# Changing a minibinder against a flavin reductase family protein

The surface covered by the binder was a patch of loops, helix and strand on a flavin reductase family protein from Nocardioidaceae. The binder was a helical miniprotein of 75 residues. All structures and outcomes here were predicted by a model, and none was tested by experiment.

Target sequence: MSGTGSLGDRFKAGFRRHAAGVAIVVGETPDGPVGTTVSSVASVSAEPPILSLSLARTGTTGARLVGCSALTVFVLAARQDGLAATFADRQTERFTAEQGWVRDERGLVLPGAVATFRGRPAHVIPAGSSWLVLLDVDEVVLGAPDAPLVHHDRAYWTPAPVPETRAQRPLRVVEG

Starting binder sequence: GELTPDERKALAIQEAQVNDLSGYLNGLLGPNASPEKRAERKAFLERLLASYDDSEENRDLRDLVRRAIRKIEAQ

A model of the two together, with the target as the first chain:
């Protein structure tokens, strides 16, 4: 027995150690808005601007999002951890005014998001239990400066700067 | 032969996807839609259909979406 469980279990354990930014992806369907919290957003290309994200294939939220003609990605501020939790939980009502959603000529807007990307889902690629979505970005809005929300080890965090250190301490030998 | 554990998991994931999508589509195709709403639903489903490649893995999902599109066209 080589260790602590299946490859899948070790994969999940490894990714619990990976810190990631948190966003909500939203689309407009014929029957109303749909959205979900993601921690998989990555920059793919700046020229042309492309981002990637993953959407679960189980349930219907991913399918409803990939059917939208446009998607909006709201990069969350640390103070928006409650909203992130709400959009990760299928049982809580979404898109209420108390959650801060407003609507303008471009669609749903989330005041307080640190950045907003809008684009078209140009490629949708099945990858195991997920779709990998490449979004061709055609609009970016920067919010007011604020601390971003971080997901790590099944919890939400706010980042802090790495403390300034005195001269680099010599490497201590770790007994083992 | 007999499915491996990984193959069984993949099949279960696919069956769950098919069941979830079928439930959503049944709700979407309610009889009281305006012509404009039906057109919007059709365009939405056409984009969803295009997101599935031609692999055998996606065959049932494509078939479900095609049937939903045909039902809208028949309304």

The binder's first helix lay along the target's loop from Arg57 to Thr60, which its third helix also reached. Its second helix ran from the target's Pro30 loop, across the helical stretch from Ala63 to Gly67, to the strand residue Val124. Each step altered the parent sequence, meaning the best binder design up to that point, and was compared with it.

Step 1. Asp20Gly removed a side chain in the binder's first helix that lay against the target's Gly59 and hydrogen-bonded to its backbone. As far as binding the target went, the change was predicted to be detrimental. The variant could not be placed on the target with confidence. Losing the hydrogen bond probably contributed, and glycine also tends to loosen helices.

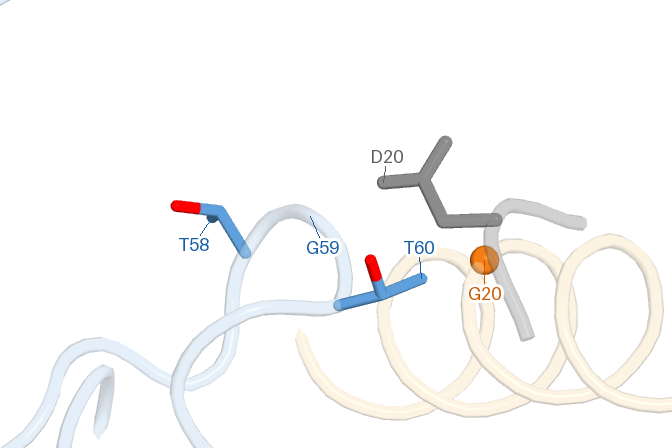
Asp20Gly beside the target's Thr58, Gly59 and Thr60, with the old side chain in gray, the new residue in orange and target residues in blue. In every panel, a dashed line is a polar contact in that particular model; the text counts only contacts that most of the models share.

Step 2. Leu28Gln replaced a first-helix leucine that only grazed the target's Asp31. With this change, the parent sequence was expected to remain the better binder. No reliable bound arrangement emerged. So faint a contact hardly explained the loss, and the leucine may have mattered more for the binder's own packing.

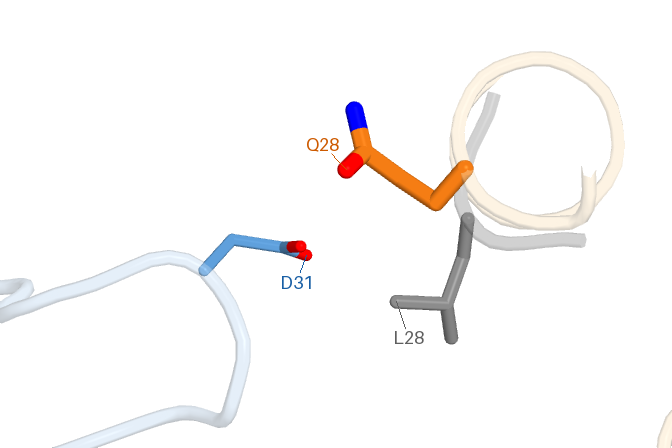
Leu28Gln near the target's Asp31.

Step 3. Ser51Trp enlarged a second-helix residue that had rested on the target's Val124. For this variant, the predicted affinity improved, and it became the parent sequence. The tryptophan spread over the target's Val66, Ala122, His123 and Val124 and hydrogen-bonded to the Val66 backbone, while the binder's Phe44 gained contact with the target's Cys68. An indole offers both a broad nonpolar face and an NH donor, which likely suited this meeting of helix and strand.

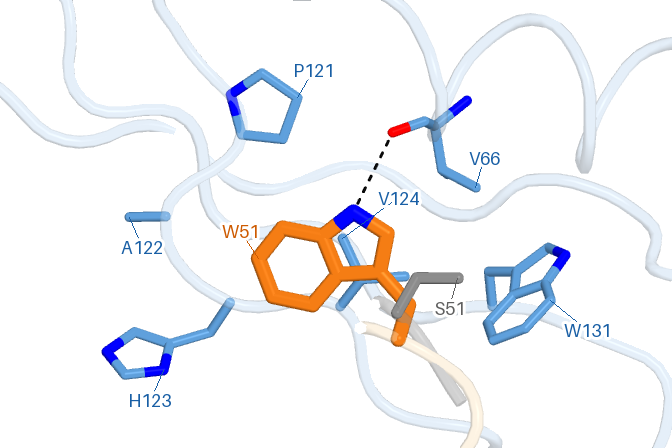
Ser51Trp with the target's Val66, Pro121 to Val124, and Trp131.

Step 4. Leu21Ile reshaped a first-helix side chain that brushed the target's Thr60 and Ala63. In terms of modelled binding, the change was neutral, and it was not kept. Isoleucine skimmed the target's Gly59 and Ala63, and the binder's Phe44 lost its contact with the target's Cys68. Such a marginal contact seemed to accept either isomer.

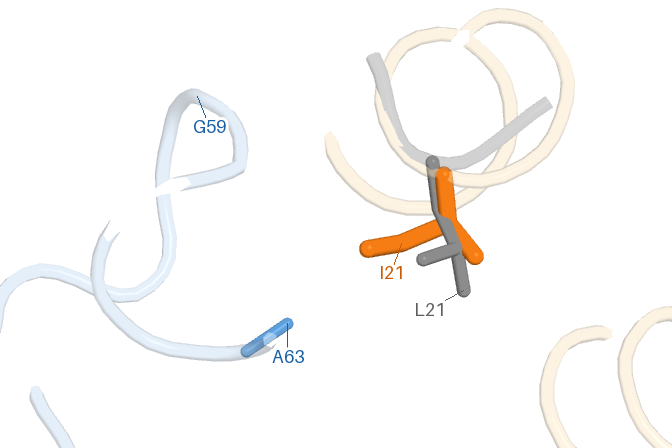
Leu21Ile near the target's Gly59 and Ala63.

Step 5. Trp51Met exchanged the indole that covered the target's Val66 and Ala122 to Val124 for a flexible chain. The parent sequence was predicted to stay the better binder. Methionine still touched the target's Val66 and Val124, but gave up Ala122, His123 and the backbone hydrogen bond. Nonpolar character alone apparently could not replace the ring's breadth and its donor.

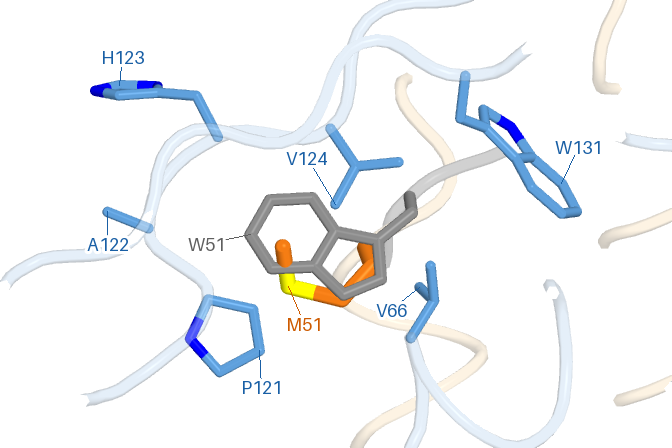
Trp51Met with the target's Val66, Pro121 to Val124, and Trp131.

Step 6. Phe44Thr, Arg47Gln and Trp51Leu were made together in the second helix. On the target, the phenylalanine had touched Thr29, Pro30, Arg64, Gly67 and Cys68. The arginine had lain along Gly67 to Ser69, bonding to the Gly67 backbone, and the tryptophan had bridged Val66 and the strand. The computed affinity declined sharply, and the variant had no convincing position on the target. Shrinking all these side chains probably stripped away much of the contact surface, though no single change could be blamed.

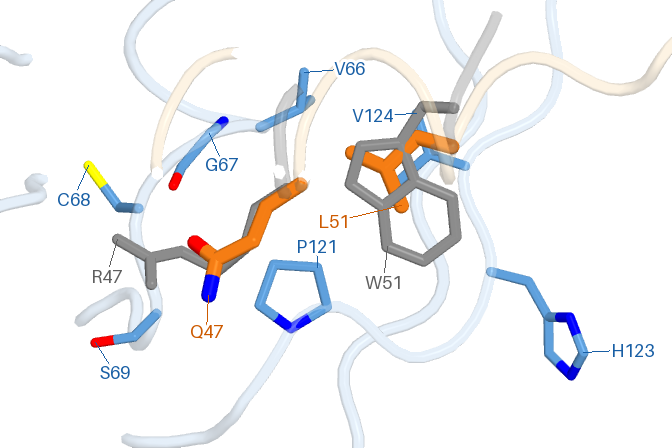
Trp51Leu and Arg47Gln, laid onto the earlier design's pose, with the target's Val66 to Ser69, Pro121, His123 and Val124.

Step 7. Arg41Leu replaced a second-helix arginine that leaned on the target's Pro30 and formed a salt bridge with its Asp31. For predicted binding, this was strongly detrimental. Leucine kept the Pro30 contact but could not pair with the aspartate. The binder's Tyr24 gained hydrogen bonds to the target's Asp31 and Arg64, while its Gln17 lost a hydrogen bond to the target's Arg57 and its Phe44 left the target's Cys68. The new bonds apparently did not make up for the missing charge pair.

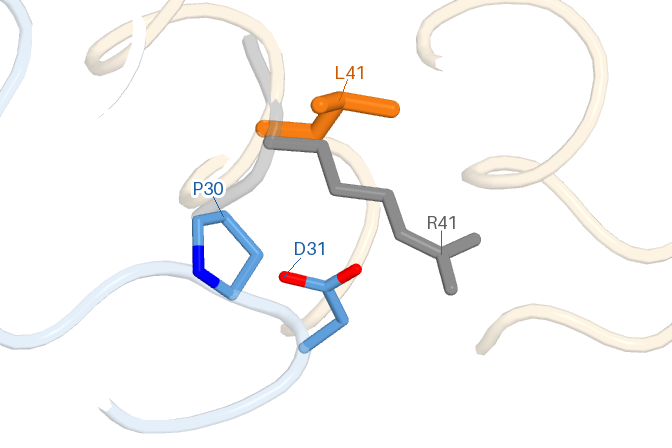
Arg41Leu beside the target's Pro30 and Asp31.

Step 8. Ala16His put a ring at a first-helix position with no lasting target contact. The variant was expected to roughly match the parent sequence as a binder, and it was not adopted. Histidine found no steady partner either, which probably explained the indifference, although the binder's Phe44 again lost touch with the target's Cys68.

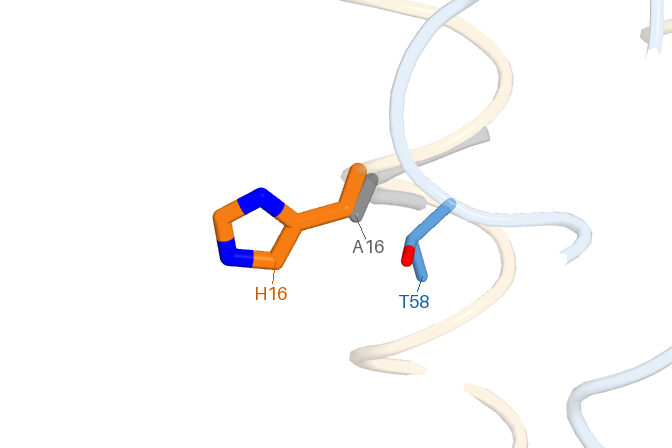
Ala16His near the target's Thr58.

Step 9. Gln17Tyr altered a first-helix residue that lay against the target's Arg57 and hydrogen-bonded to it. For this variant, the predicted affinity fell steeply. The model found no dependable way to seat the binder. A bulky, rigid ring may have been hard to fit beside the target's Arg57 loop.

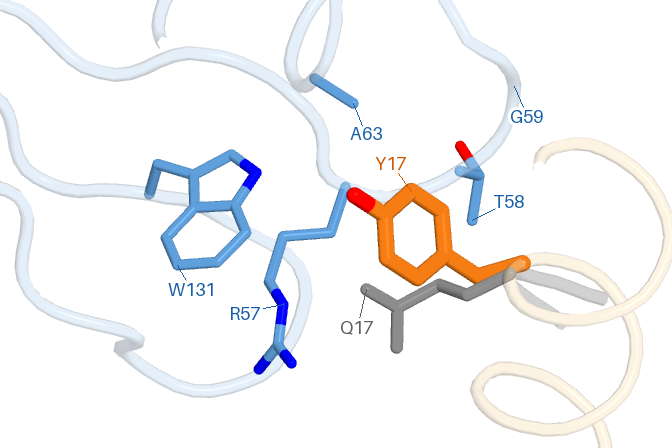
Gln17Tyr with the target's Arg57 to Gly59, Ala63 and Trp131.

Step 10. Leu28Lys placed a positive charge where the binder's leucine now rested against the target's Asp31. As far as modelled binding went, it was highly detrimental. The complex was too uncertain to read contacts from, despite the apparent opportunity for a salt bridge. Together with step 2, this suggested that the position needed a nonpolar side chain, perhaps to support the binder's fold.

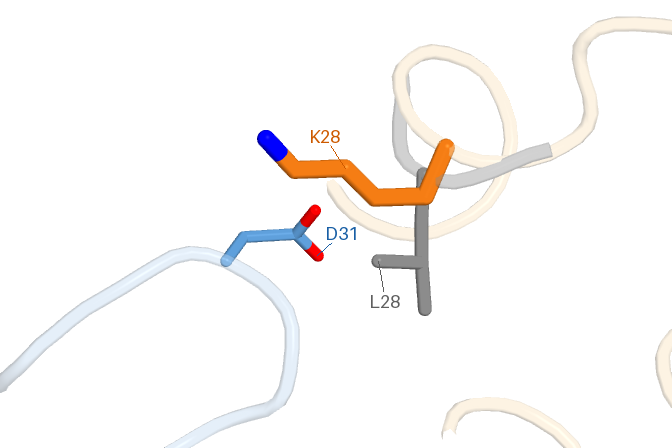
Leu28Lys near the target's Asp31.

Step 11. Phe44His changed the second-helix ring that sat among the target's Thr29, Pro30, Arg64, Gly67 and Cys68. The variant was predicted to outperform the parent sequence, and took its place. Histidine let go of Thr29, kept the other contacts and added a hydrogen bond to the target's Arg64 backbone. The binder's Leu48 also reached the target's Trp131. A flat ring that could bond to exposed backbone probably suited this site better than a wholly nonpolar one.

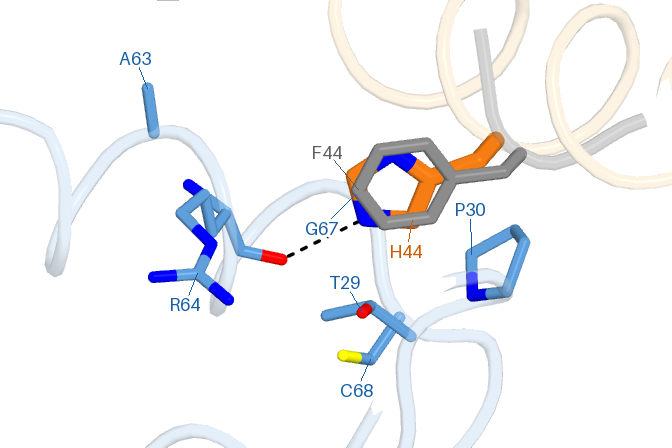
Phe44His among the target's Thr29, Pro30, Ala63, Arg64, Gly67 and Cys68.

Step 12. Lys9Glu reversed the charge of a first-helix residue that formed a salt bridge with the target's Asp9. The computed affinity dropped greatly. No trustworthy complex was obtained, plausibly because an attraction to the aspartate had become a repulsion.

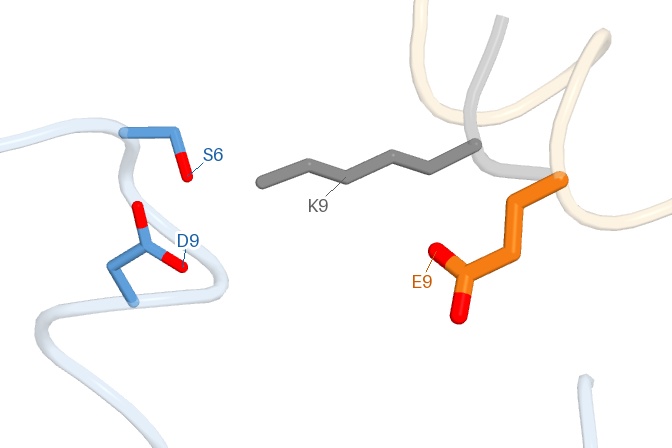
Lys9Glu, laid onto the earlier design's pose, near the target's Ser6 and Asp9.

Step 13. Leu48Phe enlarged a second-helix side chain that touched the target's Ala63 and Trp131. The change was detrimental to predicted binding. Phenylalanine kept Ala63 but traded Trp131 for the target's Val66. The binder's Trp51 also lost a contact with the target's Trp131, and its Asn58 lost a hydrogen bond to the target's Arg57. The larger ring may have nudged its neighbours out of position.

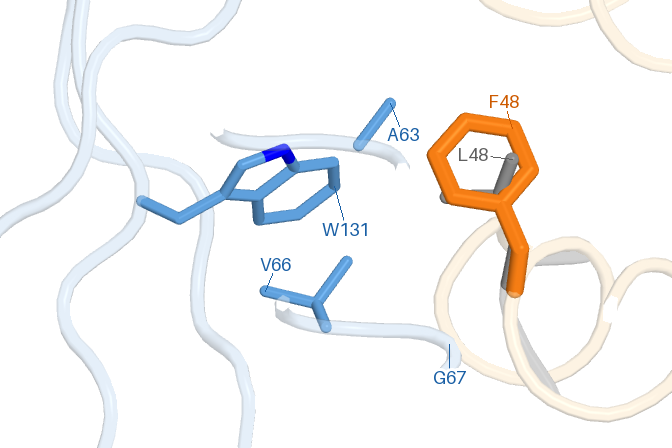
Leu48Phe with the target's Ala63, Val66, Gly67 and Trp131.

Step 14. Ile13Leu and Gln17Met in the first helix came with Asn58Asp in the third. On the target, the isoleucine had grazed Thr58 and Ser129, the glutamine had rested on Arg57 and Thr58, and the asparagine had hydrogen-bonded to Arg57. The parent sequence was outperformed in the prediction, and all three changes were carried forward. Leucine settled onto the target's Ser129, methionine kept the glutamine's contacts, and aspartate formed a salt bridge with the target's Arg57. Charge pairing and closer packing were both plausible reasons, but their shares could not be separated.

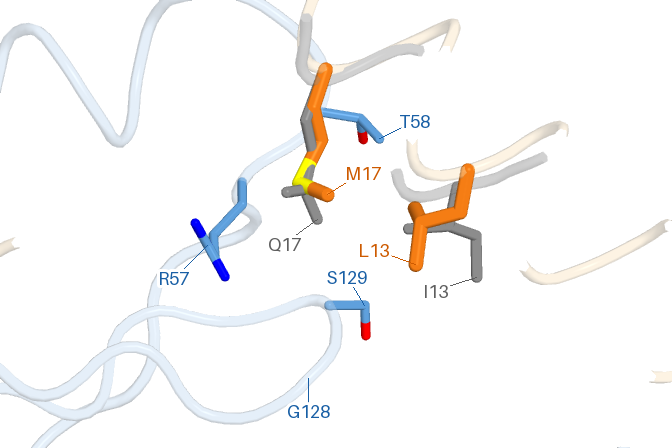
Gln17Met and Ile13Leu with the target's Arg57, Thr58, Gly128 and Ser129.

Step 15. Trp51Asp substituted a small acid for the binder's indole, which bonded to the target's Val66 backbone and covered Val66 and Pro121 to Val124. For this variant, the modelled affinity declined severely. Its placement on the target was unreliable. Aspartate could neither cover the largely nonpolar patch nor donate a hydrogen bond, and burying its charge was probably costly.

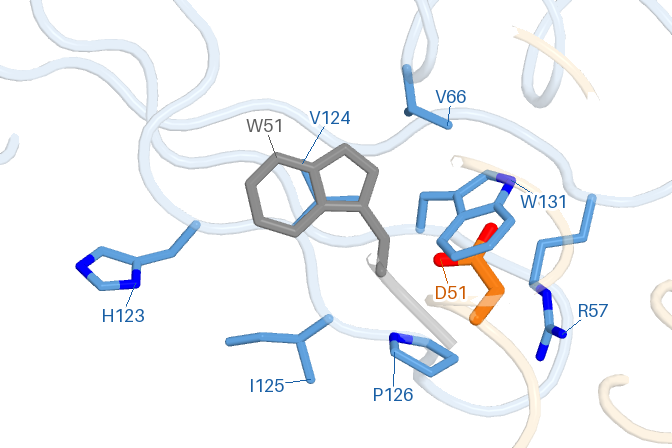
Trp51Asp, laid onto the earlier design's pose, with the target's Arg57, Val66, His123 to Pro126, and Trp131.

Step 16. Asp20Ala trimmed the binder side chain that touched the target's Gly59 and bonded to its backbone. Where predicted binding was concerned, this was detrimental. Alanine still touched Gly59 but made no hydrogen bond. The binder's Ala16 gained contact with the target's Thr58, and its His44 reached the target's Thr29 and bonded to the Gly67 backbone, without making up the loss. Since alanine favors helices, this result and step 1 pointed to the aspartate's hydrogen bond as the likely common factor.

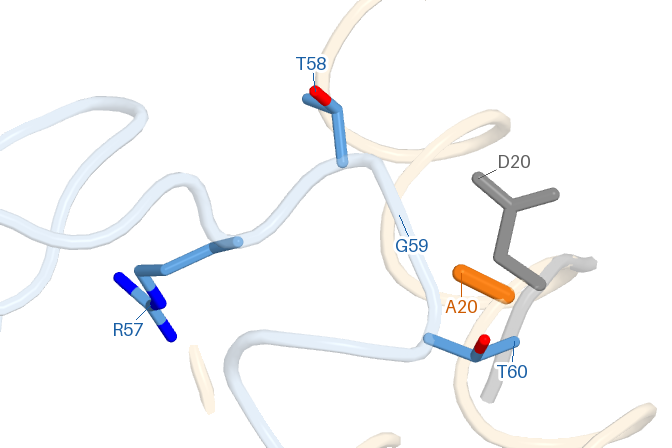
Asp20Ala beside the target's Arg57 to Thr60.

Step 17. Met17Ile introduced a branched side chain where the binder's methionine lay on the target's Arg57 and Thr58. The parent sequence was about matched in predicted binding, and it was retained. Isoleucine made the same contacts, and the binder's Lys9 regained its salt bridge with the target's Asp9. The position seemed to accept medium-sized aliphatic chains, in contrast to the tyrosine of step 9.

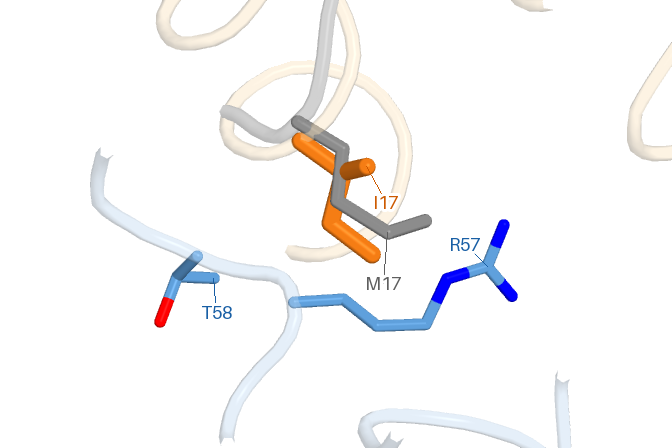
Met17Ile against the target's Arg57 and Thr58.

Step 18. Lys9Arg and Tyr24Lys in the first helix were combined with Leu48Phe in the second. On the target, the lysine had hydrogen-bonded to Ser6, the tyrosine had lain on Thr60 and Arg64, and the leucine had touched Ala63 and Trp131. The predicted affinity declined sharply, and no credible bound position was found. Leu48Phe had been unfavorable alone, and a lysine near the target's Arg64 may have added repulsion, but this variant could not apportion the loss.

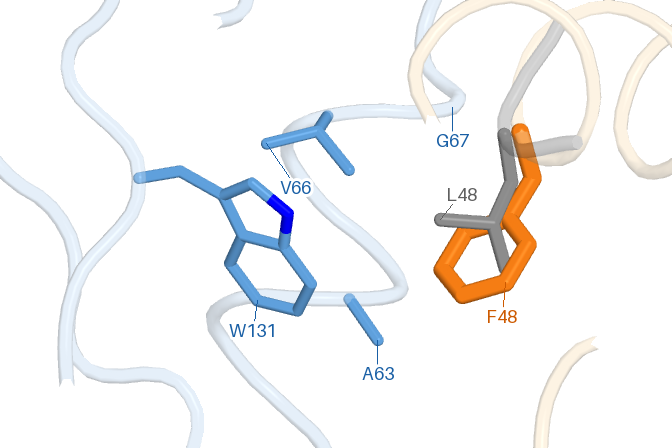
Leu48Phe with the target's Ala63, Val66, Gly67 and Trp131.

The best design overall came from step 14 and carried Ile13Leu, Gln17Met, Phe44His, Ser51Trp and Asn58Asp. It was predicted to bind far better than the starting design, and its interface was modelled with confidence.

Final binder sequence: GELTPDERKALALQEAMVNDLSGYLNGLLGPNASPEKRAERKAHLERLLAWYDDSEEDRDLRDLVRRAIRKIEAQ

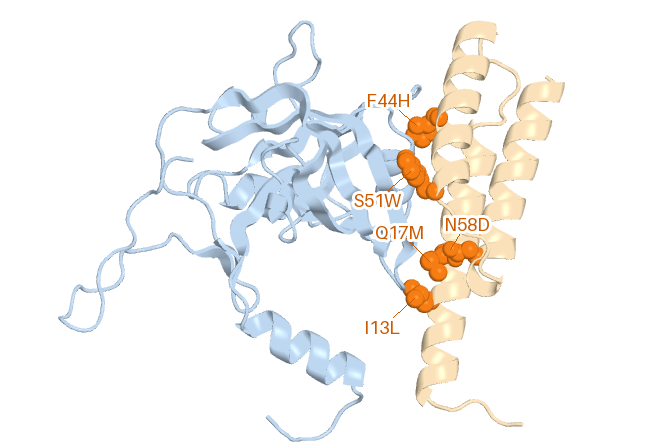
The whole final complex, with the target in pale blue, the binder in pale orange and the side chains that differ from the start as orange spheres.

For this target, the predictions favored rings that could both pack and bond to backbone: tryptophan at binder position 51, over the target's Val66 and neighbouring strand, and histidine at 44, beside the target's Arg64. Between them, leucine was preferred at 48. They also favored polar anchors, with the binder's Asp20 at the target's Gly59 backbone, its Arg41 opposite the target's Asp31, and its Lys9 near the target's Ser6 and Asp9. At the target's Arg57, methionine or isoleucine served at binder position 17, and an aspartate at 58 supplied a salt bridge, though its benefit was seen only in combination. The binder's Tyr24 and Arg47 also lined the interface but were never changed alone.

The predictions argued against smaller side chains at binder position 51, bulky rings at 17 or 48, polar residues at 28, an acid at 9, and removing the charged groups at 20 or 41.